A tyrosine on a loop near the N-terminus was the most distinctive residue of the site, the only tyrosine on a surface composed largely of small, aliphatic and acidic residues. It belonged to the target, a PRC-barrel domain-containing protein from Micromonosporaceae.

Target sequence: MSTYSGDLVGRALHARDNRPAGRITAVYHYPVVMCAPAGAVAVSSGLLRRSRLVDLQDADVVDGVLTVPHDRDTIRRAPHAGLGGGGTLSEPDAAKVREHYRSAAQPV

The binder was a 123-residue nanobody, numbered here sequentially and not by an antibody scheme.

Starting sequence: EVQLVESGGRLVRTGGSLRLSCAASGFTYSILVMGWFRQAPGKEREVVAAISVVIDTTTHASFVKGRFTISRDNAKNTVYLQMNSLKPEDTAVYYCAAATTIGNMGPEAYKYWGQGTQVTVSS

Backbone model:
């Protein structure tokens, strides 16, 4: 039985309210100048669909599945992952991802 | 429930080095961040370094950058704090802590705490 102390690629990711959002295809780190030990994952939601970047700020594990506090629609509109298959995002790319999720999390 | 056990704290001379270890056990599936905090006499508990154990992202407090390094064993719920160039002002009880969410660096974000290990740096 796998645990979350290991490899994330291939595992499911859930959106807010435990809704399925896809499978993790890559792990990205934010540049070290960021204040928190946070990052993002690339998530594919379907058959050969291009992966979307999902910010892991405030993520937790619910019923053994990595879960983010983002709406599934917010994830579906997120920036696409690049071709690198992981690594450290550039500062501009990291900022773009974090702004996408920050603006979507604001209550009206 | 999660248990955190620190080890490695001892008396060292100024300029010396130590490596602290923290082993997590119990129901560790929900732990996403582990960190090191310290509390010196008369001071508030403060973050030293933190690591996301799922994505291996690290952060270090500015006062220890270049001297202390947090790391983990790839396959284990164990984190380390390598402390180099130790100064008397590094004297404190060092605590391992774990959070079930990725995010804030403050102690209020950490759900589980070890009992602490004393580090004393002499002149």
């Amino acid at each position: 039985m796998s645990t979350y102390s290991g490899d994330l690629v291939g595992r499911a990711l859930h959106a807010r309210d435990n809704r399925p959002a896809g499978r993790i295809t890559a792990v990205y780190h934010y540049p070290v100048v960021m204040c928190a030990p946070a990052g993002a994952v690339a998530v594919s939601s379907g058959l050969l669909r291009r992966s979307r970047l999902v910010d892991l700020q405030d993520a937790d594990v619910v019923d053994g599945v990595l879960t983010v506090p983002h709406d599934r629609d917010t994830i579906r509109r997120a920036p696409h992952a690049g071709l690198g298959g992981g690594g450290t995002l550039s500062e501009p790319d990291a900022a773009k991802v974090r702004e996408h999720y920050r603006s979507a999390a604001q209550p009206v | 429930e999660v248990q955190l056990v620190e080890s490695g704290g001892r008396l060292v001379r100024t300029g010396g080095s130590l490596r602290l270890s923290c082993a997590a056990s119990g129901f560790t599936y929900s732990i996403l961040v582990m960190g090191w905090f310290r509390q010196a006499p008369g001071k508030e508990r403060e973050v030293v370094a933190a690591i996301s154990v799922v994505i291996d992202t690290t952060t270090h407090a500015s006062f220890v950058k270049g001297r202390f390094t947090i790391s983990r064993d790839n396959a284990k719920n164990t984190v380390y704090l390598q402390m180099n160039s130790l100064k008397p002002e590094d004297t404190a009880v060092y605590y391992c802590a774990a959070a079930t969410t990725i995010g804030n660096m403050g102690p209020e974000a950490y759900k589980y705490w070890g009992q602490g290990t004393q580090v004393t740096v002499s002149s």

All structures and effects described here came from computation, not from experiment. In the starting model, binder I55 in CDR2 lay against target V27, A38, G39 and L56, while binder I102 in CDR3 packed on A38 and L56 and formed main-chain hydrogen bonds with target D58 and A59. Each mutant was made from, and ranked against, the best design at that point, termed the template.

## Mutant 1: S30D

Binder S30, in CDR1, only grazed target V61. Its replacement by aspartate was not predicted to change binding, and the template was retained. D30 rested more fully on V61, and binder L32, V53 and T101 gained contacts while V54 lost target Y4, apparently with no net benefit.

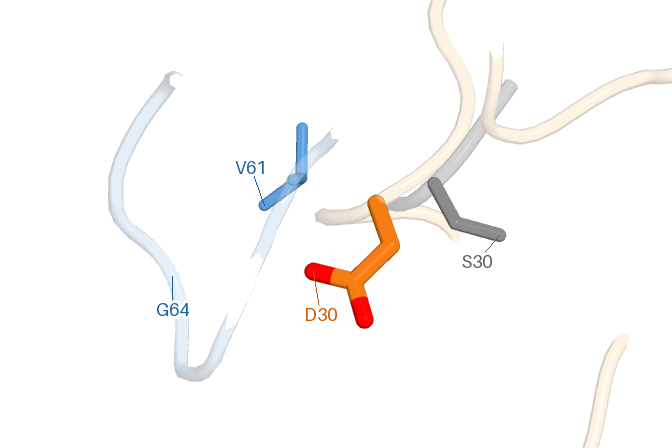
The S30D edit beside target V61 and G64, with the old side chain in gray, the new one in orange and target residues in blue. Dashes in these pictures mark polar contacts in a single prediction; the discussion ignores those that don't recur across predictions.

## Mutant 2: V54M

Binder V54, in CDR2, packed against target Y4 and L8. The V54M mutant had lower predicted affinity than the template and was set aside. It could not be placed reliably on the target, so a poor fit of the longer, more flexible methionine remained an inference.

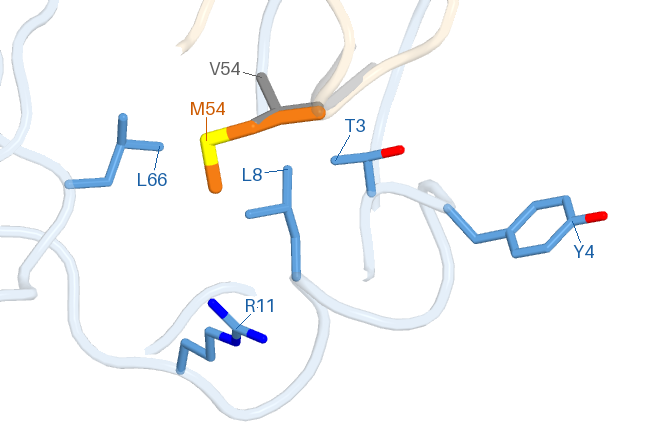
The V54M edit with target T3, Y4, L8, R11 and L66.

## Mutant 3: T101W

Tryptophan replaced binder T101, a CDR3 residue in marginal contact with target A59 and D60. Computed affinity declined from that of the template, and the edit was dropped. No dependable pose emerged, although the indole may have been too bulky beside the main-chain pairing made by binder I102.

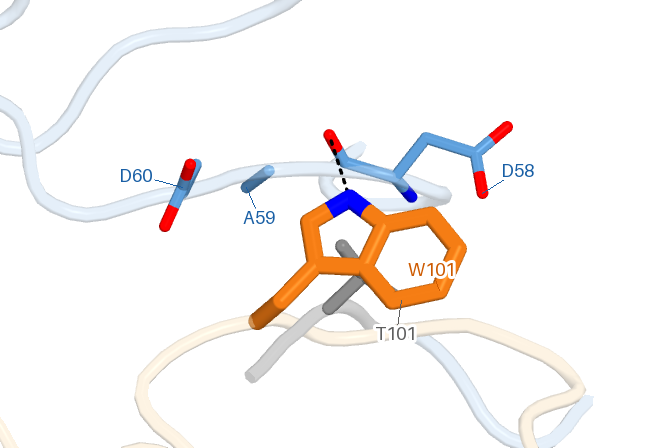
The T101W edit beside target D58, A59 and D60.

## Mutant 4: T57S

Binder T57, in CDR2, hydrogen-bonded to target H29 and lay against P37. The T57S substitution enhanced predicted affinity, and this mutant became the template. Serine kept the P37 contact but bonded to the backbone of target A38 instead of H29, while binder T59 gained a bond to the backbone of target A36. Removing the methyl group may have let the hydroxyl reorient favorably in this background.

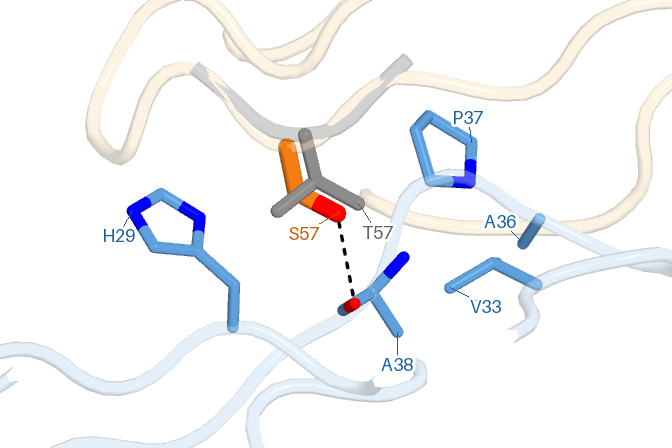
The T57S edit among target H29, V33, A36, P37 and A38.

## Mutant 5: S30D

S30D was next applied to the T57S template, in which binder S30 had no persistent contact with the target. This CDR1 edit had a neutral influence on modelled binding and was not kept. The aspartate merely brushed target V61, probably too lightly to matter, although binder Y29 gained contact with target Y4.

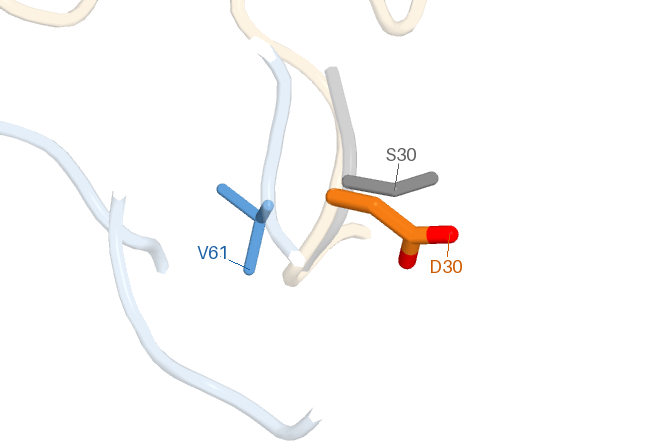
The S30D edit next to target V61.

## Mutant 6: S52A

Binder S52, in CDR2, rested on target P37. With S52A applied, binding was predicted to be enhanced, and the edit joined T57S in the template. Alanine retained the P37 contact, while binder I102 lost its packing on target A38. The contacts did not explain the gain, though a methyl group plausibly suited the nonpolar proline ring better than a hydroxyl, which is costly to strip of water.

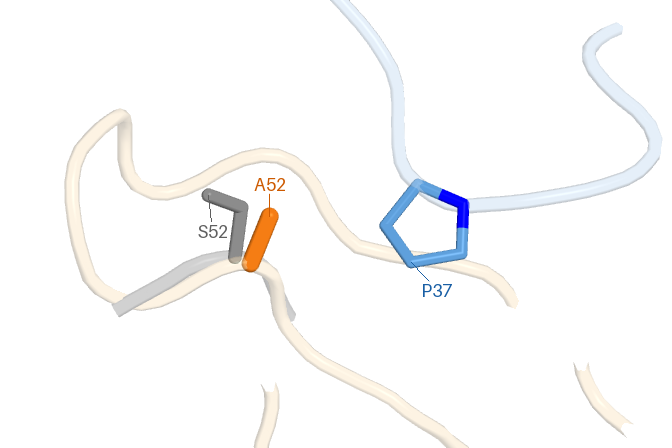
The S52A edit next to target P37.

## Mutant 7: Y29F/I31D/G103F

In CDR1, binder Y29 made a backbone hydrogen bond to target T3 and binder I31 packed on target Y4, while G103 in CDR3 skimmed target A36, P37 and Q57. Together, Y29F/I31D/G103F were predicted to hurt binding severely and were discarded. The model gave no trustworthy pose. A charge beside the target tyrosine or a ring in place of glycine could have been responsible, but the edits were not separated.

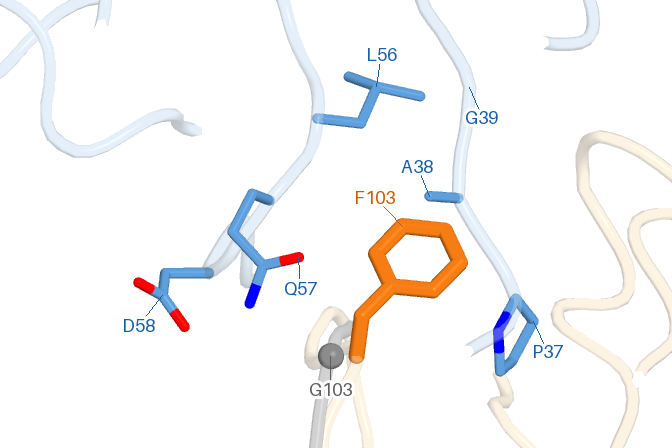
The G103F edit, with the mutant laid onto the template's pose, near target P37, A38, G39, L56, Q57 and D58.

## Mutant 8: S30D/V33Q/S57T

In CDR1, binder S30 lightly touched target T3 and V61, and binder V33 grazed target P37. Binder S57 packed on that proline and bonded to the backbone of target A38. The S30D/V33Q/S57T mutant had far higher predicted affinity than the template and replaced it.

D30 now packed on V61, Q33 had no consistent partner, and T57 kept P37 without the hydrogen bond. In CDR3, T100 gained a hydrogen bond to target D60 and main-chain pairing with V61, and T101 settled against D60. Binder L32 lost D60, and binder A50 and A52 lost P37. Closer pairing of CDR3 with the target strand may have produced the gain, but no single edit could be credited: S30D alone had been neutral, S57T reversed a favorable edit, and V33Q was never examined alone.

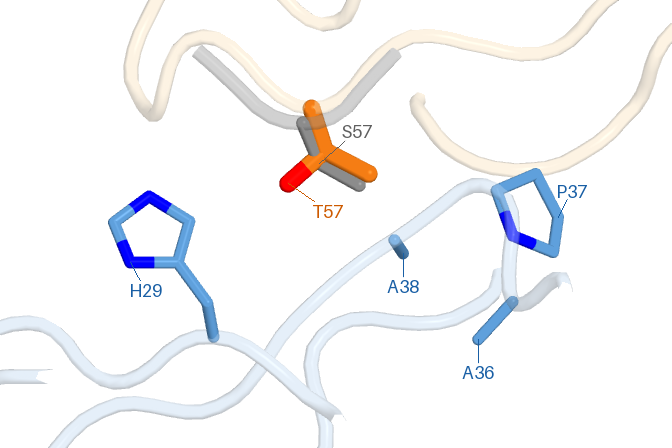
The S57T edit among target H29, A36, P37 and A38.

## Mutant 9: T101S

Serine replaced binder T101, which in the new template lay against target D60. Computed affinity showed no real departure from the template, so threonine stayed. Serine made the same contact, suggesting that the methyl group contributed little at this CDR3 position.

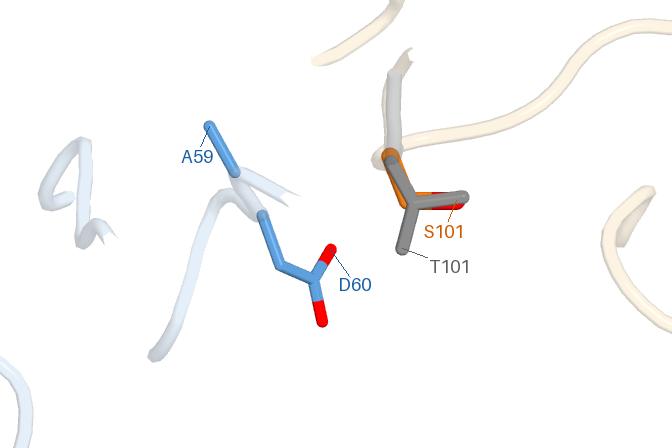
The T101S edit beside target A59 and D60.

## Mutant 10: V53Y

Binder V53, in CDR2, packed on target Y4. The V53Y substitution reduced predicted affinity and was rejected. Y53 still met Y4, and binder T101 gained a bond to the backbone of target A59, but binder T28 lost Y4 and binder M105 lost target P37. Accommodating the larger ring may have loosened packing elsewhere.

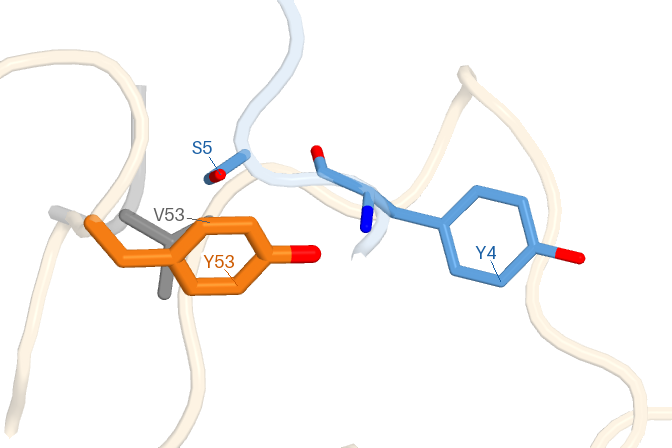
The V53Y edit beside target Y4 and S5.

## Mutant 11: T28Y/I31Y/I55L

In CDR1, T28 lay against target Y4 and I31 had no stable contact. I55 in CDR2 packed on target V27, A38 and L56, with a backbone hydrogen bond to target H29. Within these binding loops, T28Y/I31Y/I55L strongly disfavored modelled binding and was not carried forward.

The pose shifted, with Y28 reaching target M1 and Y31 just brushing Y4. L55 kept H29, A38 and L56 but exchanged V27 for target G39. Although binder L32 and Q33 gained contacts, CDR3 lost its main-chain pairing with target V61 and its packing on A59 and P37. That disruption probably mattered, but it could not be traced to one edit.

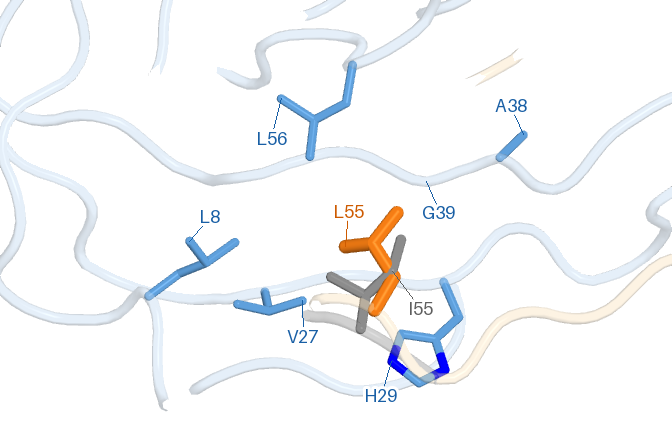
The I55L edit among target L8, V27, H29, A38, G39 and L56.

## Mutant 12: T28K

Binder T28, which rested on target Y4, was changed to lysine. With T28K applied, binding was expected to be maintained, and the template stood. K28 only skirted target T3, binder F27 took up contact with Y4, and binder I55 lost target L56. The neighboring phenylalanine may have compensated for the missing threonine.

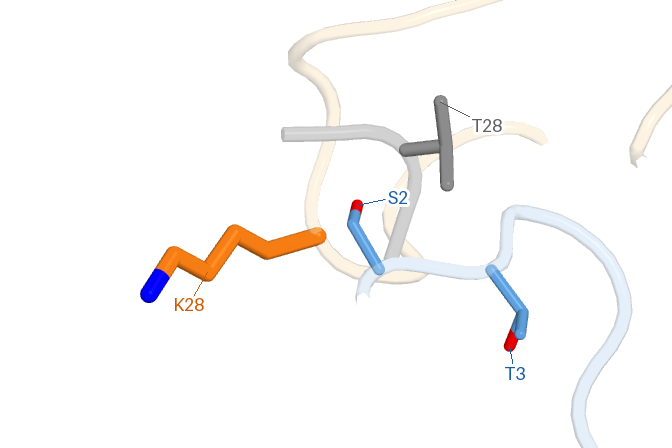
The T28K edit, with the old binder laid onto the new pose, near target S2 and T3.

## Mutant 13: T100Y

Binder T100, in CDR3, hydrogen-bonded to target D60 and paired with the main chain of V61. T100Y was predicted to hurt binding and was dropped. Tyrosine made neither bond and only glanced off target A59, D60 and V61. Binder T28, T101 and I102 also lost packing, despite new interactions by L32 and T101. A short hydroxyl side chain probably allowed a close approach to the strand that the ring prevented.

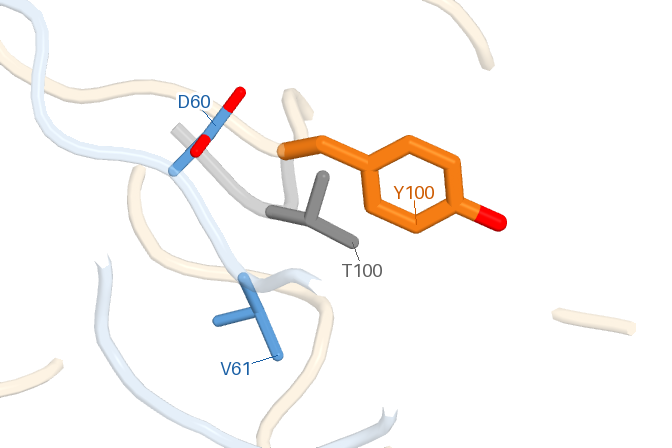
The T100Y edit beside target D60 and V61.

## Mutant 14: V54L

Binder V54 packed on target L8 in this template. The V54L mutant ranked lower in predicted affinity and was not retained. Leucine kept L8, reached target D7 and made a backbone hydrogen bond to target S5, so lost contacts did not explain the decline. Taken with V54M, the result suggested that this CDR2 position preferred a compact, β-branched residue to a longer one.

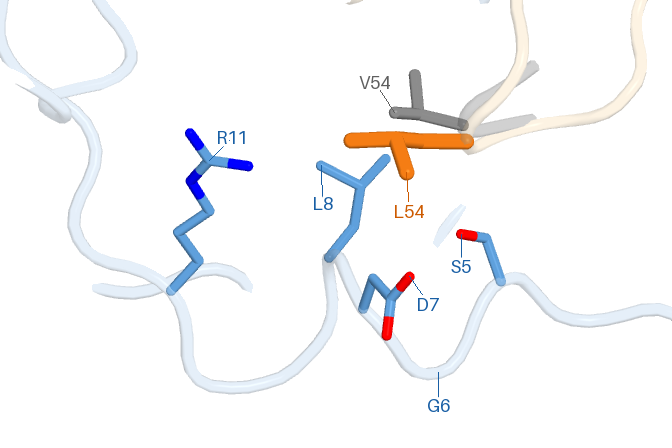
The V54L edit with target S5, G6, D7, L8 and R11.

## Mutant 15: Y29S

Serine replaced binder Y29, a CDR1 residue lying against target S5 and R11. Computed affinity stayed close to that of the template, which was kept. S29 made only faint contact with R11, implying that the ring's packing had been worth little.

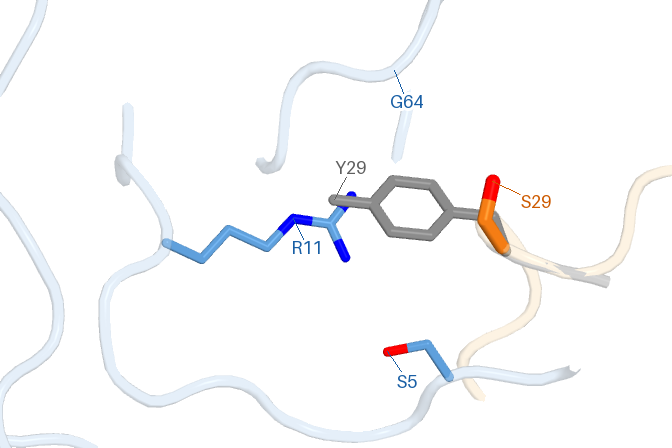
The Y29S edit near target S5, R11 and G64.

## Mutant 16: Y29D

The same binder tyrosine, packed on target S5 and R11, was changed to aspartate. The Y29D substitution was neutral with respect to predicted affinity and was not adopted. D29 scarcely reached R11, and no salt bridge appeared despite the complementary charges, perhaps because the side chain was too short.

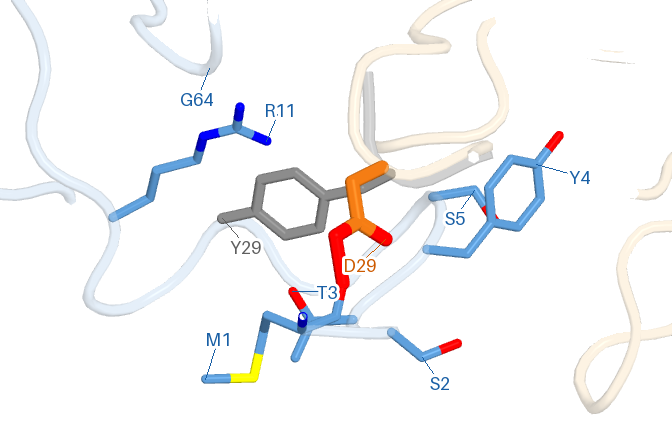
The Y29D edit near target M1 to S5, R11 and G64.

## Mutant 17: Y29Q/V53L/G103Q

Binder Y29 contacted target S5 and R11, binder V53 packed on target Y4, and binder G103 made a backbone hydrogen bond to target Q57. Spread across all three binding loops, Y29Q/V53L/G103Q strongly disfavored predicted binding and was discarded. No reliable complex was obtained. Since position 29 had tolerated other polar residues, V53L and G103Q were the likelier causes, although neither was isolated.

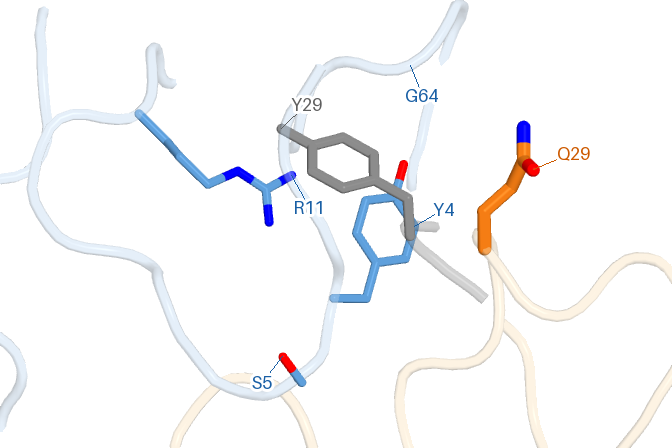
The Y29Q edit near target Y4, S5, R11 and G64.

## Preferences of the site

Mutant 8 was the best design overall, with a confidently modelled interface and predicted binding far better than that of the start. It differed from the start by S30D/V33Q/S52A, position 57 having returned to threonine.

Final sequence: EVQLVESGGRLVRTGGSLRLSCAASGFTYDILQMGWFRQAPGKEREVVAAIAVVIDTTTHASFVKGRFTISRDNAKNTVYLQMNSLKPEDTAVYYCAAATTIGNMGPEAYKYWGQGTQVTVSS

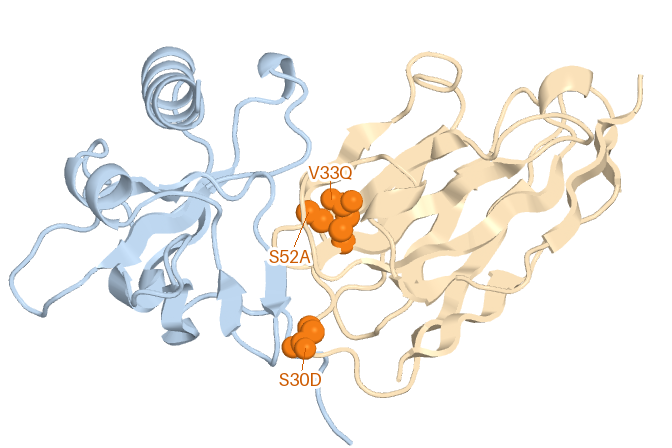
The whole final complex, with the target in pale blue, the binder in pale orange and the side chains that differ from the start as orange spheres.

The predictions favored a binder whose CDR3 ran closely along target Q57 to V61. Binder T100 supplied a short hydroxyl side chain for D60 and main-chain pairing with V61, while position 101 accepted threonine or serine. Binder I102 combined aliphatic packing with main-chain bonds to D58 and A59, and the backbone of G103 engaged Q57.

In CDR2, the favored residues were compact and mostly nonpolar: V53 against target Y4, V54 against target L8, I55 on the target patch formed by V27, A38 and L56, and alanine in preference to serine at position 52. Binder T57 and M105 covered target P37, although serine had outranked threonine at position 57 in the starting background. CDR1 was more permissive in single edits at positions 28, 29 and 30, and its D30 and Q33 were favored as part of a combination with T57.

The predictions argued chiefly against added bulk, namely aromatic residues at binder positions 53, 100 and 101 and longer chains at 54. They also favored leaving I31, I55 and G103 unchanged, though that evidence came only from combined edits.